A glutamate on a helix of the target, a DUF1858 domain-containing protein, carries a negative charge into a site rich in methionines and aromatic rings. An antibody Fv is modelled against this surface.

Target: MKVTEKTTLKKILNKKNVEEILAKNGVPCLSCPMAQFEIDKLEIGEVCKMYDLDLEKILKELNLPDGRRVKNNG

Starting Fv: VH: QVQLQQSGPEVVKPGASVKMSCKASGYTFTSGSLHWVRQKPGQGLDWIGYIFPINGKADYDEKFKGKATLTSDTSTSTAYMELSSLRSEDTAVYYCARPLSPYPGTIIFGYWGQGTLVTVSS VL: DIVMTQSPDSLAVSLGERVTMNCKSSQSLYWSGDGKNYFAWYQQKPGQSPKLLIYWGSTRASGVPDRFSGSGSGTDFTLTISSVQAEDVAVYYCQQFYSGITFGGGTKLEIK

Structure prediction before any mutation:
Amino acid sequence: MKVTEKTTLKKILNKKNVEEILAKNGVPCLSCPMAQFEIDKLEIGEVCKMYDLDLEKILKELNLPDGRRVKNNG
Amino acid sequence: QVQLQQSGPEVVKPGASVKMSCKASGYTFTSGSLHWVRQKPGQGLDWIGYIFPINGKADYDEKFKGKATLTSDTSTSTAYMELSSLRSEDTAVYYCARPLSPYPGTIIFGYWGQGTLVTVSS
Amino acid sequence: DIVMTQSPDSLAVSLGERVTMNCKSSQSLYWSGDGKNYFAWYQQKPGQSPKLLIYWGSTRASGVPDRFSGSGSGTDFTLTISSVQAEDVAVYYCQQFYSGITFGGGTKLEIK
Repeated sequence: MKVTEKTTLKKILNKKNVEEILAKNGVPCLSCPMAQFEIDKLEIGEVCKMYDLDLEKILKELNLPDGRRVKNNG
Repeated sequence: QVQLQQSGPEVVKPGASVKMSCKASGYTFTSGSLHWVRQKPGQGLDWIGYIFPINGKADYDEKFKGKATLTSDTSTSTAYMELSSLRSEDTAVYYCARPLSPYPGTIIFGYWGQGTLVTVSS
Repeated sequence: DIVMTQSPDSLAVSLGERVTMNCKSSQSLYWSGDGKNYFAWYQQKPGQSPKLLIYWGSTRASGVPDRFSGSGSGTDFTLTISSVQAEDVAVYYCQQFYSGITFGGGTKLEIK
């Protein structure tokens, strides 16, 4: 699934491993119990405006292949 | 500081509608949600619903669906609630309230308006 | 819906007495994901709007005197006023925000 600025938080949370990306970029915890009543009402672009977050960076990270890590061969 | 200033009291007849306002100041109006709570005379608190001013999307407790309609105007930092088909049982003080934090799911009402008294009398 | 049941309905106490009041929820408000209870206490003095007292079960809101404390977890919560003052005359409401939002019926505190 391709994530855009119009993708709801609910759809984003269906992807595995997205909570770590969201937390790293300052998006609040969205799997909290009461959040379920709100996450289908908010798009990631709106969340980034509310919290002054870097939308382009977040979208880039959310659209990387799920579950993959780039290992550092230092 | 955060302030929520509500419109003045209303006296209306059964069957009428009323639209009340909640003007916000001291924070970014589009940050987080705004909620409404009813208190009937001598009774406790009932959550009505909420709106996200950033996009105008709202949701309601089941018993207020079809009764309450929530809107907002970001240019004036004002939220509105319209109550329709009023009956004497709808006589109450209606509060707007804002969560302490703009984070989704953290619905702890840190800020309250002064309330709008709606009296429905025949 | 999560039902919140407060007890007692009312209390009358002397100035300086210790007061406890209880709130019980129909299901647990504890979420293991963050270790928090999705629960708050409010004070409503006569003729005033509600005022937040305690959130997350035990965290005092800004400006709330030390004599107010919250305790409990899961389904059973207690608000304690260690030494009641005249200005504490109010109705006290509990609230859950685990699933939907519901308030308890209130405990009215009066001074004898």

All structures and effects on binding described here come from computation, not experiment. Antibody residues are marked HC (heavy chain) or LC (light chain) and numbered sequentially along each; unmarked residues are the target's.

Initially, CDR-H2 and CDR-H3 converge on that glutamate, Glu38, while the LC covers the stretch from Cys29 to Met34. Each variant is compared with its parent, the best design so far.

## HC Ile107Trp

HC Ile107, in CDR-H3, grazes Met34 and Glu38. After its replacement by tryptophan, predicted affinity is about the same, and the parent stays. The indole lies against both residues and Phe37 and hydrogen-bonds to Glu38, but HC Tyr50 loses Glu38 and LC Ile101 loses Met34, perhaps cancelling the gains.

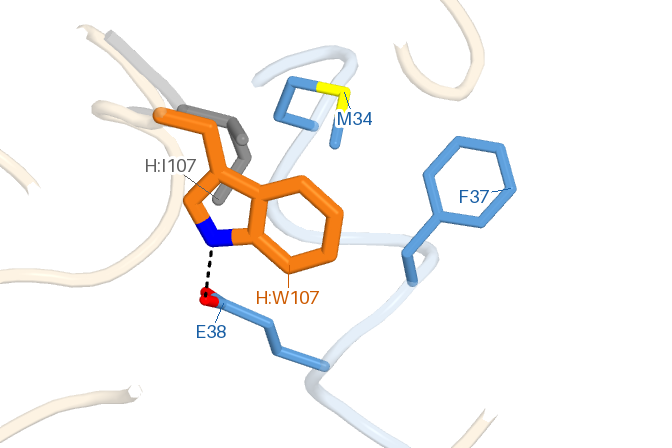
HC Ile107Trp, with the old side chain gray, the new one orange, and target Met34, Phe37 and Glu38 blue. The close-ups each come from a single predicted structure, whose polar contacts are dashed; a bond that most other predictions lack is treated as absent in the text.

## HC Asn55Glu

HC Asn55, in CDR-H2, hydrogen-bonds to Glu46 and the Lys41 backbone. With glutamate here, predicted binding drops sharply, and asparagine is retained. The variant cannot be placed reliably on the target. The likely cause is the exchange of a hydrogen-bond donor for a charge that repels Glu46.

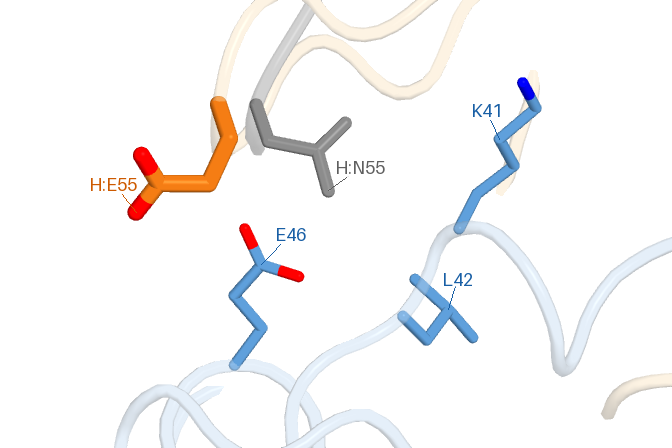
HC Asn55Glu with target Lys41, Leu42 and Glu46.

## LC Ser99Trp

LC Ser99, in CDR-L3, just reaches Met34 and Phe37. Taken on its own, tryptophan appears neutral in the model and is not kept. It covers Pro33, Gln36 and Phe37, but LC Tyr38 gives up Pro33, suggesting a trade of contacts.

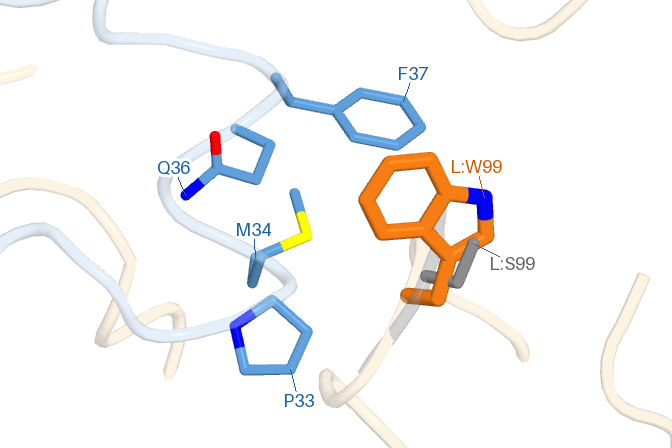
LC Ser99Trp with target Pro33, Met34, Gln36 and Phe37.

## HC Asp59Glu

HC Asp59, in CDR-H2, forms a salt bridge with Lys41. Between the parent and the glutamate variant, the prediction favors neither, so aspartate stays. The longer acid preserves the bridge, apparently doing the same job.

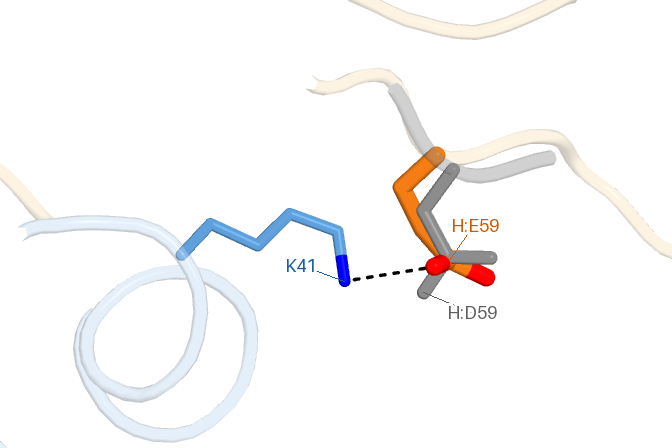
HC Asp59Glu with target Lys41.

## HC Tyr103Trp

HC Tyr103, in CDR-H3, rests against Pro28 and Tyr51. The tryptophan variant is predicted to bind about as well, leaving the parent in place. Its larger ring finds only the same partners.

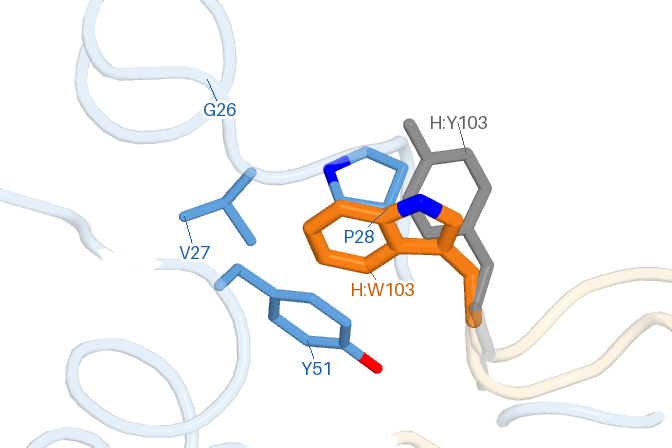
HC Tyr103Trp with target Gly26, Val27, Pro28 and Tyr51.

## HC Ser31Leu

HC Ser31, in CDR-H1, brushes Met50. After the change to leucine, computed affinity is essentially unchanged, and serine remains. Leucine does meet Met50 and Tyr51; the contacts do not explain why this brings no gain.

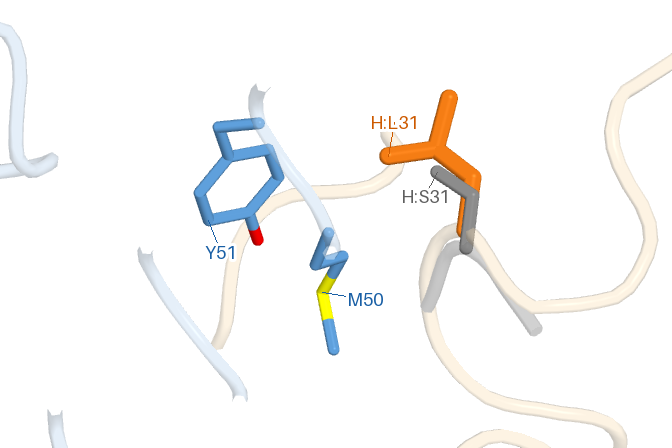
HC Ser31Leu with target Met50 and Tyr51.

## LC Gly100Leu

LC Gly100, in CDR-L3, has only glancing contact with Met34 and Phe37. With leucine, predicted binding goes up, and this variant becomes the parent. Leucine settles against Phe37, as does the neighboring LC Ser99. Shielding that hydrophobic ring from water probably supplies the gain.

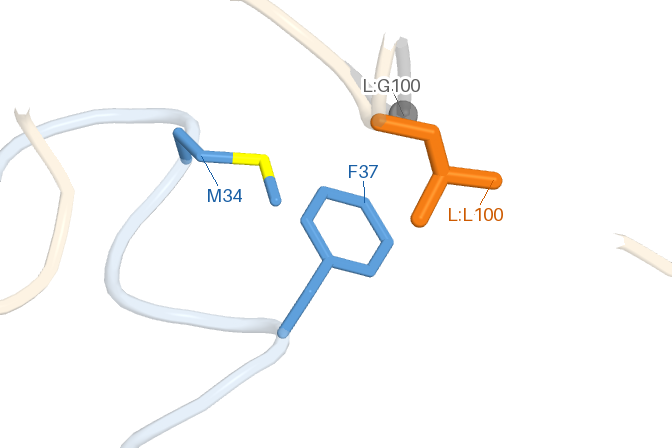
LC Gly100Leu with target Met34 and Phe37.

## HC Pro102Arg

HC Pro102, in CDR-H3, leans on Tyr51 and hydrogen-bonds to it through the antibody backbone. By itself, arginine appears neutral for computed binding and is set aside. It keeps both interactions and adds a hydrogen bond to the Met50 backbone, possibly offset by the cost of ordering a flexible side chain.

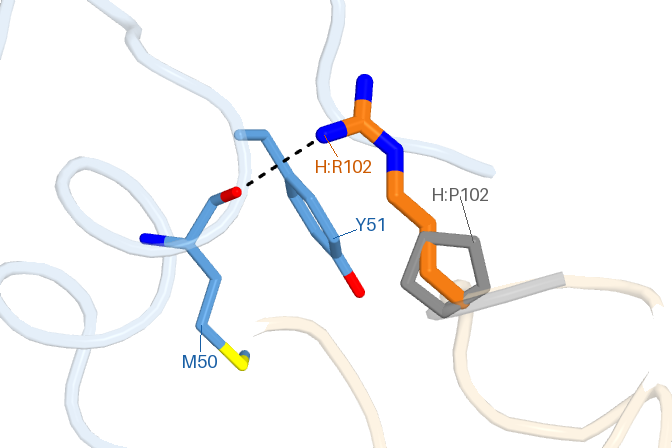
HC Pro102Arg with target Met50 and Tyr51.

## HC Ile107Phe

In the current parent, HC Ile107 sits against Met34. Of the parent and the phenylalanine variant, the better predicted binder is the parent. The ring contacts Met34 and Glu38, but among other rearrangements, LC Tyr98 loses its backbone hydrogen bond with Met34, LC Ser99 leaves Phe37 and HC Pro104 leaves Glu38. These losses are a likelier cause than bulk alone, since the earlier parent tolerates tryptophan.

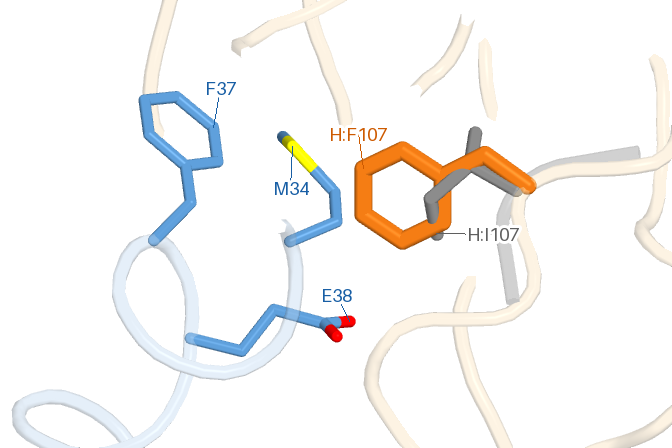
HC Ile107Phe with target Met34, Phe37 and Glu38.

## HC Pro104Ile

HC Pro104, in CDR-H3, now touches Leu30 and Glu38. The isoleucine variant is predicted to bind better and becomes the parent, carrying LC Gly100Leu with it. Isoleucine fits against Ala35 and Glu38, and its backbone takes over the hydrogen bond to Tyr51 from HC Pro102. HC Ser31 also gains a hydrogen bond to the Met50 backbone. Unlike proline, isoleucine has a backbone NH and a projecting, branched side chain, and either may help.

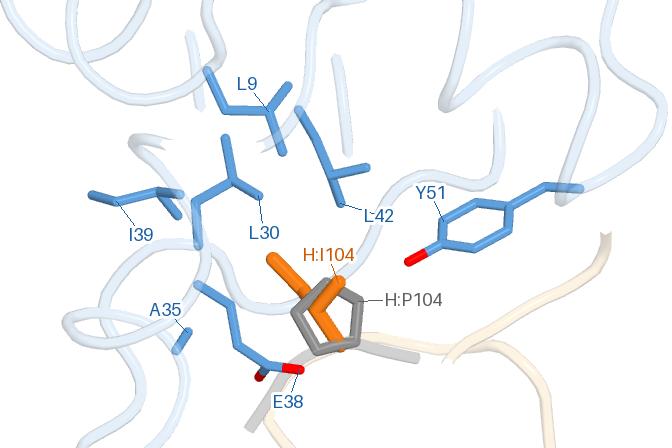
HC Pro104Ile with target residues including Leu30, Ala35, Glu38 and Tyr51.

## HC Thr30Arg

HC Thr30, in CDR-H1, skims Met50. After replacement by arginine, modelled affinity is much the same, so threonine stays. Arginine hardly reaches Lys49 and Met50, suggesting a peripheral position.

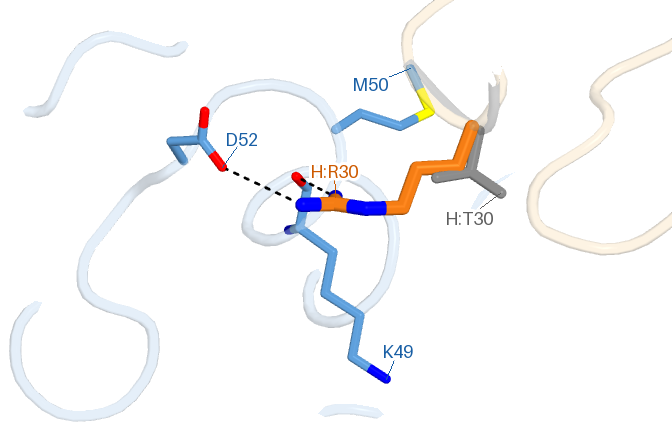
HC Thr30Arg with target Lys49, Met50 and Asp52.

## HC Asp59Ser

HC Asp59 still pairs with Lys41. With serine, predicted binding holds roughly steady, and the parent stands. The salt bridge disappears, while HC Tyr50 regains contact with Glu38. Either that compensates, or the bridge is worth little, as is common for ion pairs near water.

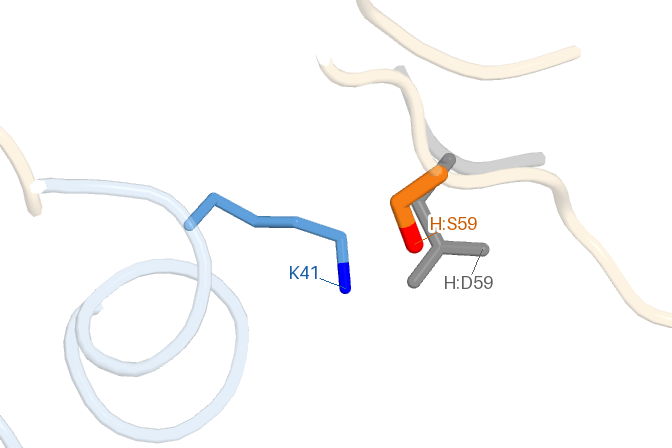
HC Asp59Ser with target Lys41.

## HC Gly105Ser

The backbone of HC Gly105, in CDR-H3, hydrogen-bonds to Glu38. Taken alone, serine appears to disfavor binding in the model, and glycine is kept. The bond is lost and the antibody shifts: HC Tyr103 leaves Pro28, HC Ile104 leaves Ala35 and Glu38, and other HC aromatics move onto Phe37. The loop probably needs glycine's small size or conformational freedom.

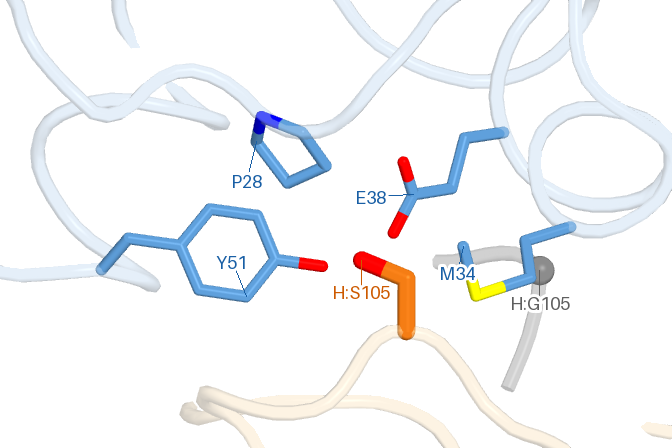
HC Gly105Ser, the parent overlaid on the new pose, with target Pro28, Met34, Glu38 and Tyr51.

## HC Ile107Val

HC Ile107 remains against Met34. Of the parent and the valine variant, neither is predicted to bind appreciably better, so isoleucine stays. Valine keeps the contact, suggesting that the extra carbon is dispensable.

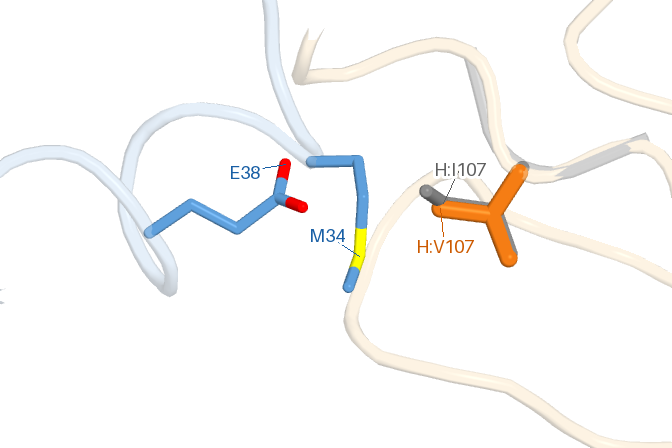
HC Ile107Val with target Met34 and Glu38.

## HC Thr30Ala

HC Thr30 has only marginal contact with Met50. The alanine variant is expected to bind about equally and is not adopted. Alanine is just as loosely engaged, again consistent with a position at the rim.

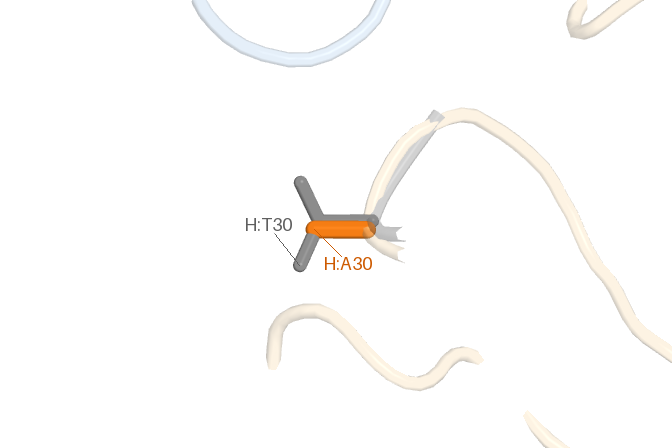
HC Thr30Ala, with no target residue near enough to draw.

## HC Phe52Tyr

HC Phe52, in CDR-H2, nestles among Glu38, Lys41, Leu42 and Met50. After replacement by tyrosine, predicted affinity is about the same, and the parent is retained. Tyrosine hydrogen-bonds to Glu38 but leaves Lys41, and HC Ile104 loses contact with Glu38, plausibly an even exchange.

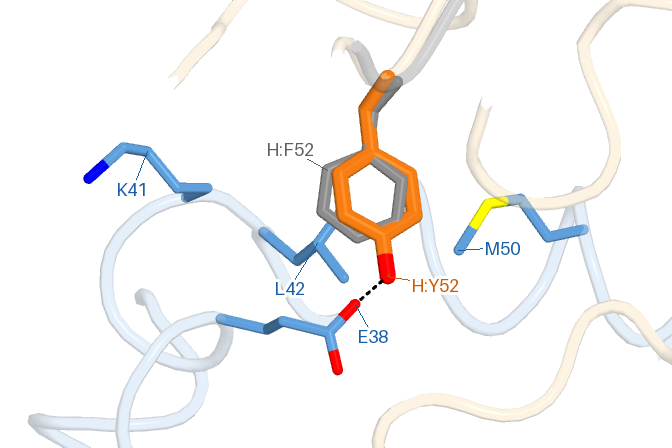
HC Phe52Tyr with target Glu38, Lys41, Leu42 and Met50.

## What the predictions favor

The best design combines LC Gly100Leu + HC Pro104Ile and is predicted, with a confidently modelled interface, to bind far better than the starting Fv.

Final Fv: VH: QVQLQQSGPEVVKPGASVKMSCKASGYTFTSGSLHWVRQKPGQGLDWIGYIFPINGKADYDEKFKGKATLTSDTSTSTAYMELSSLRSEDTAVYYCARPLSPYIGTIIFGYWGQGTLVTVSS VL: DIVMTQSPDSLAVSLGERVTMNCKSSQSLYWSGDGKNYFAWYQQKPGQSPKLLIYWGSTRASGVPDRFSGSGSGTDFTLTISSVQAEDVAVYYCQQFYSLITFGGGTKLEIK

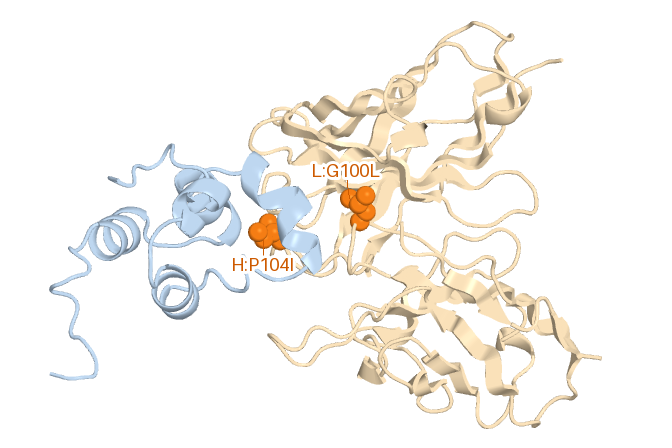
The final complex, target pale blue and antibody pale orange, with LC Leu100 and HC Ile104 as orange spheres.

The predictions favor branched hydrophobic side chains at two places: LC position 100, against Phe37, and HC position 104, against Ala35 and Glu38 with a backbone hydrogen bond to Tyr51. They also favor keeping two polar anchors, the neutral amide of HC Asn55 beside Glu46 and the unencumbered backbone of HC Gly105 at Glu38.

Aromatic rings supply much of the remaining contact. HC positions 52 and 103 each accept the alternative ring tried, while LC Trp31, LC Tyr38 and LC Tyr98 around Pro33 are untested. HC positions 30 and 59 appear tolerant, and either isoleucine or valine serves at HC position 107.

The replacements to avoid are an acid facing Glu46, a side chain at HC position 105 even as small as serine's, and phenylalanine at HC position 107. Extra contacts alone often bring no predicted gain on this target, so each is best weighed against what its neighbors lose.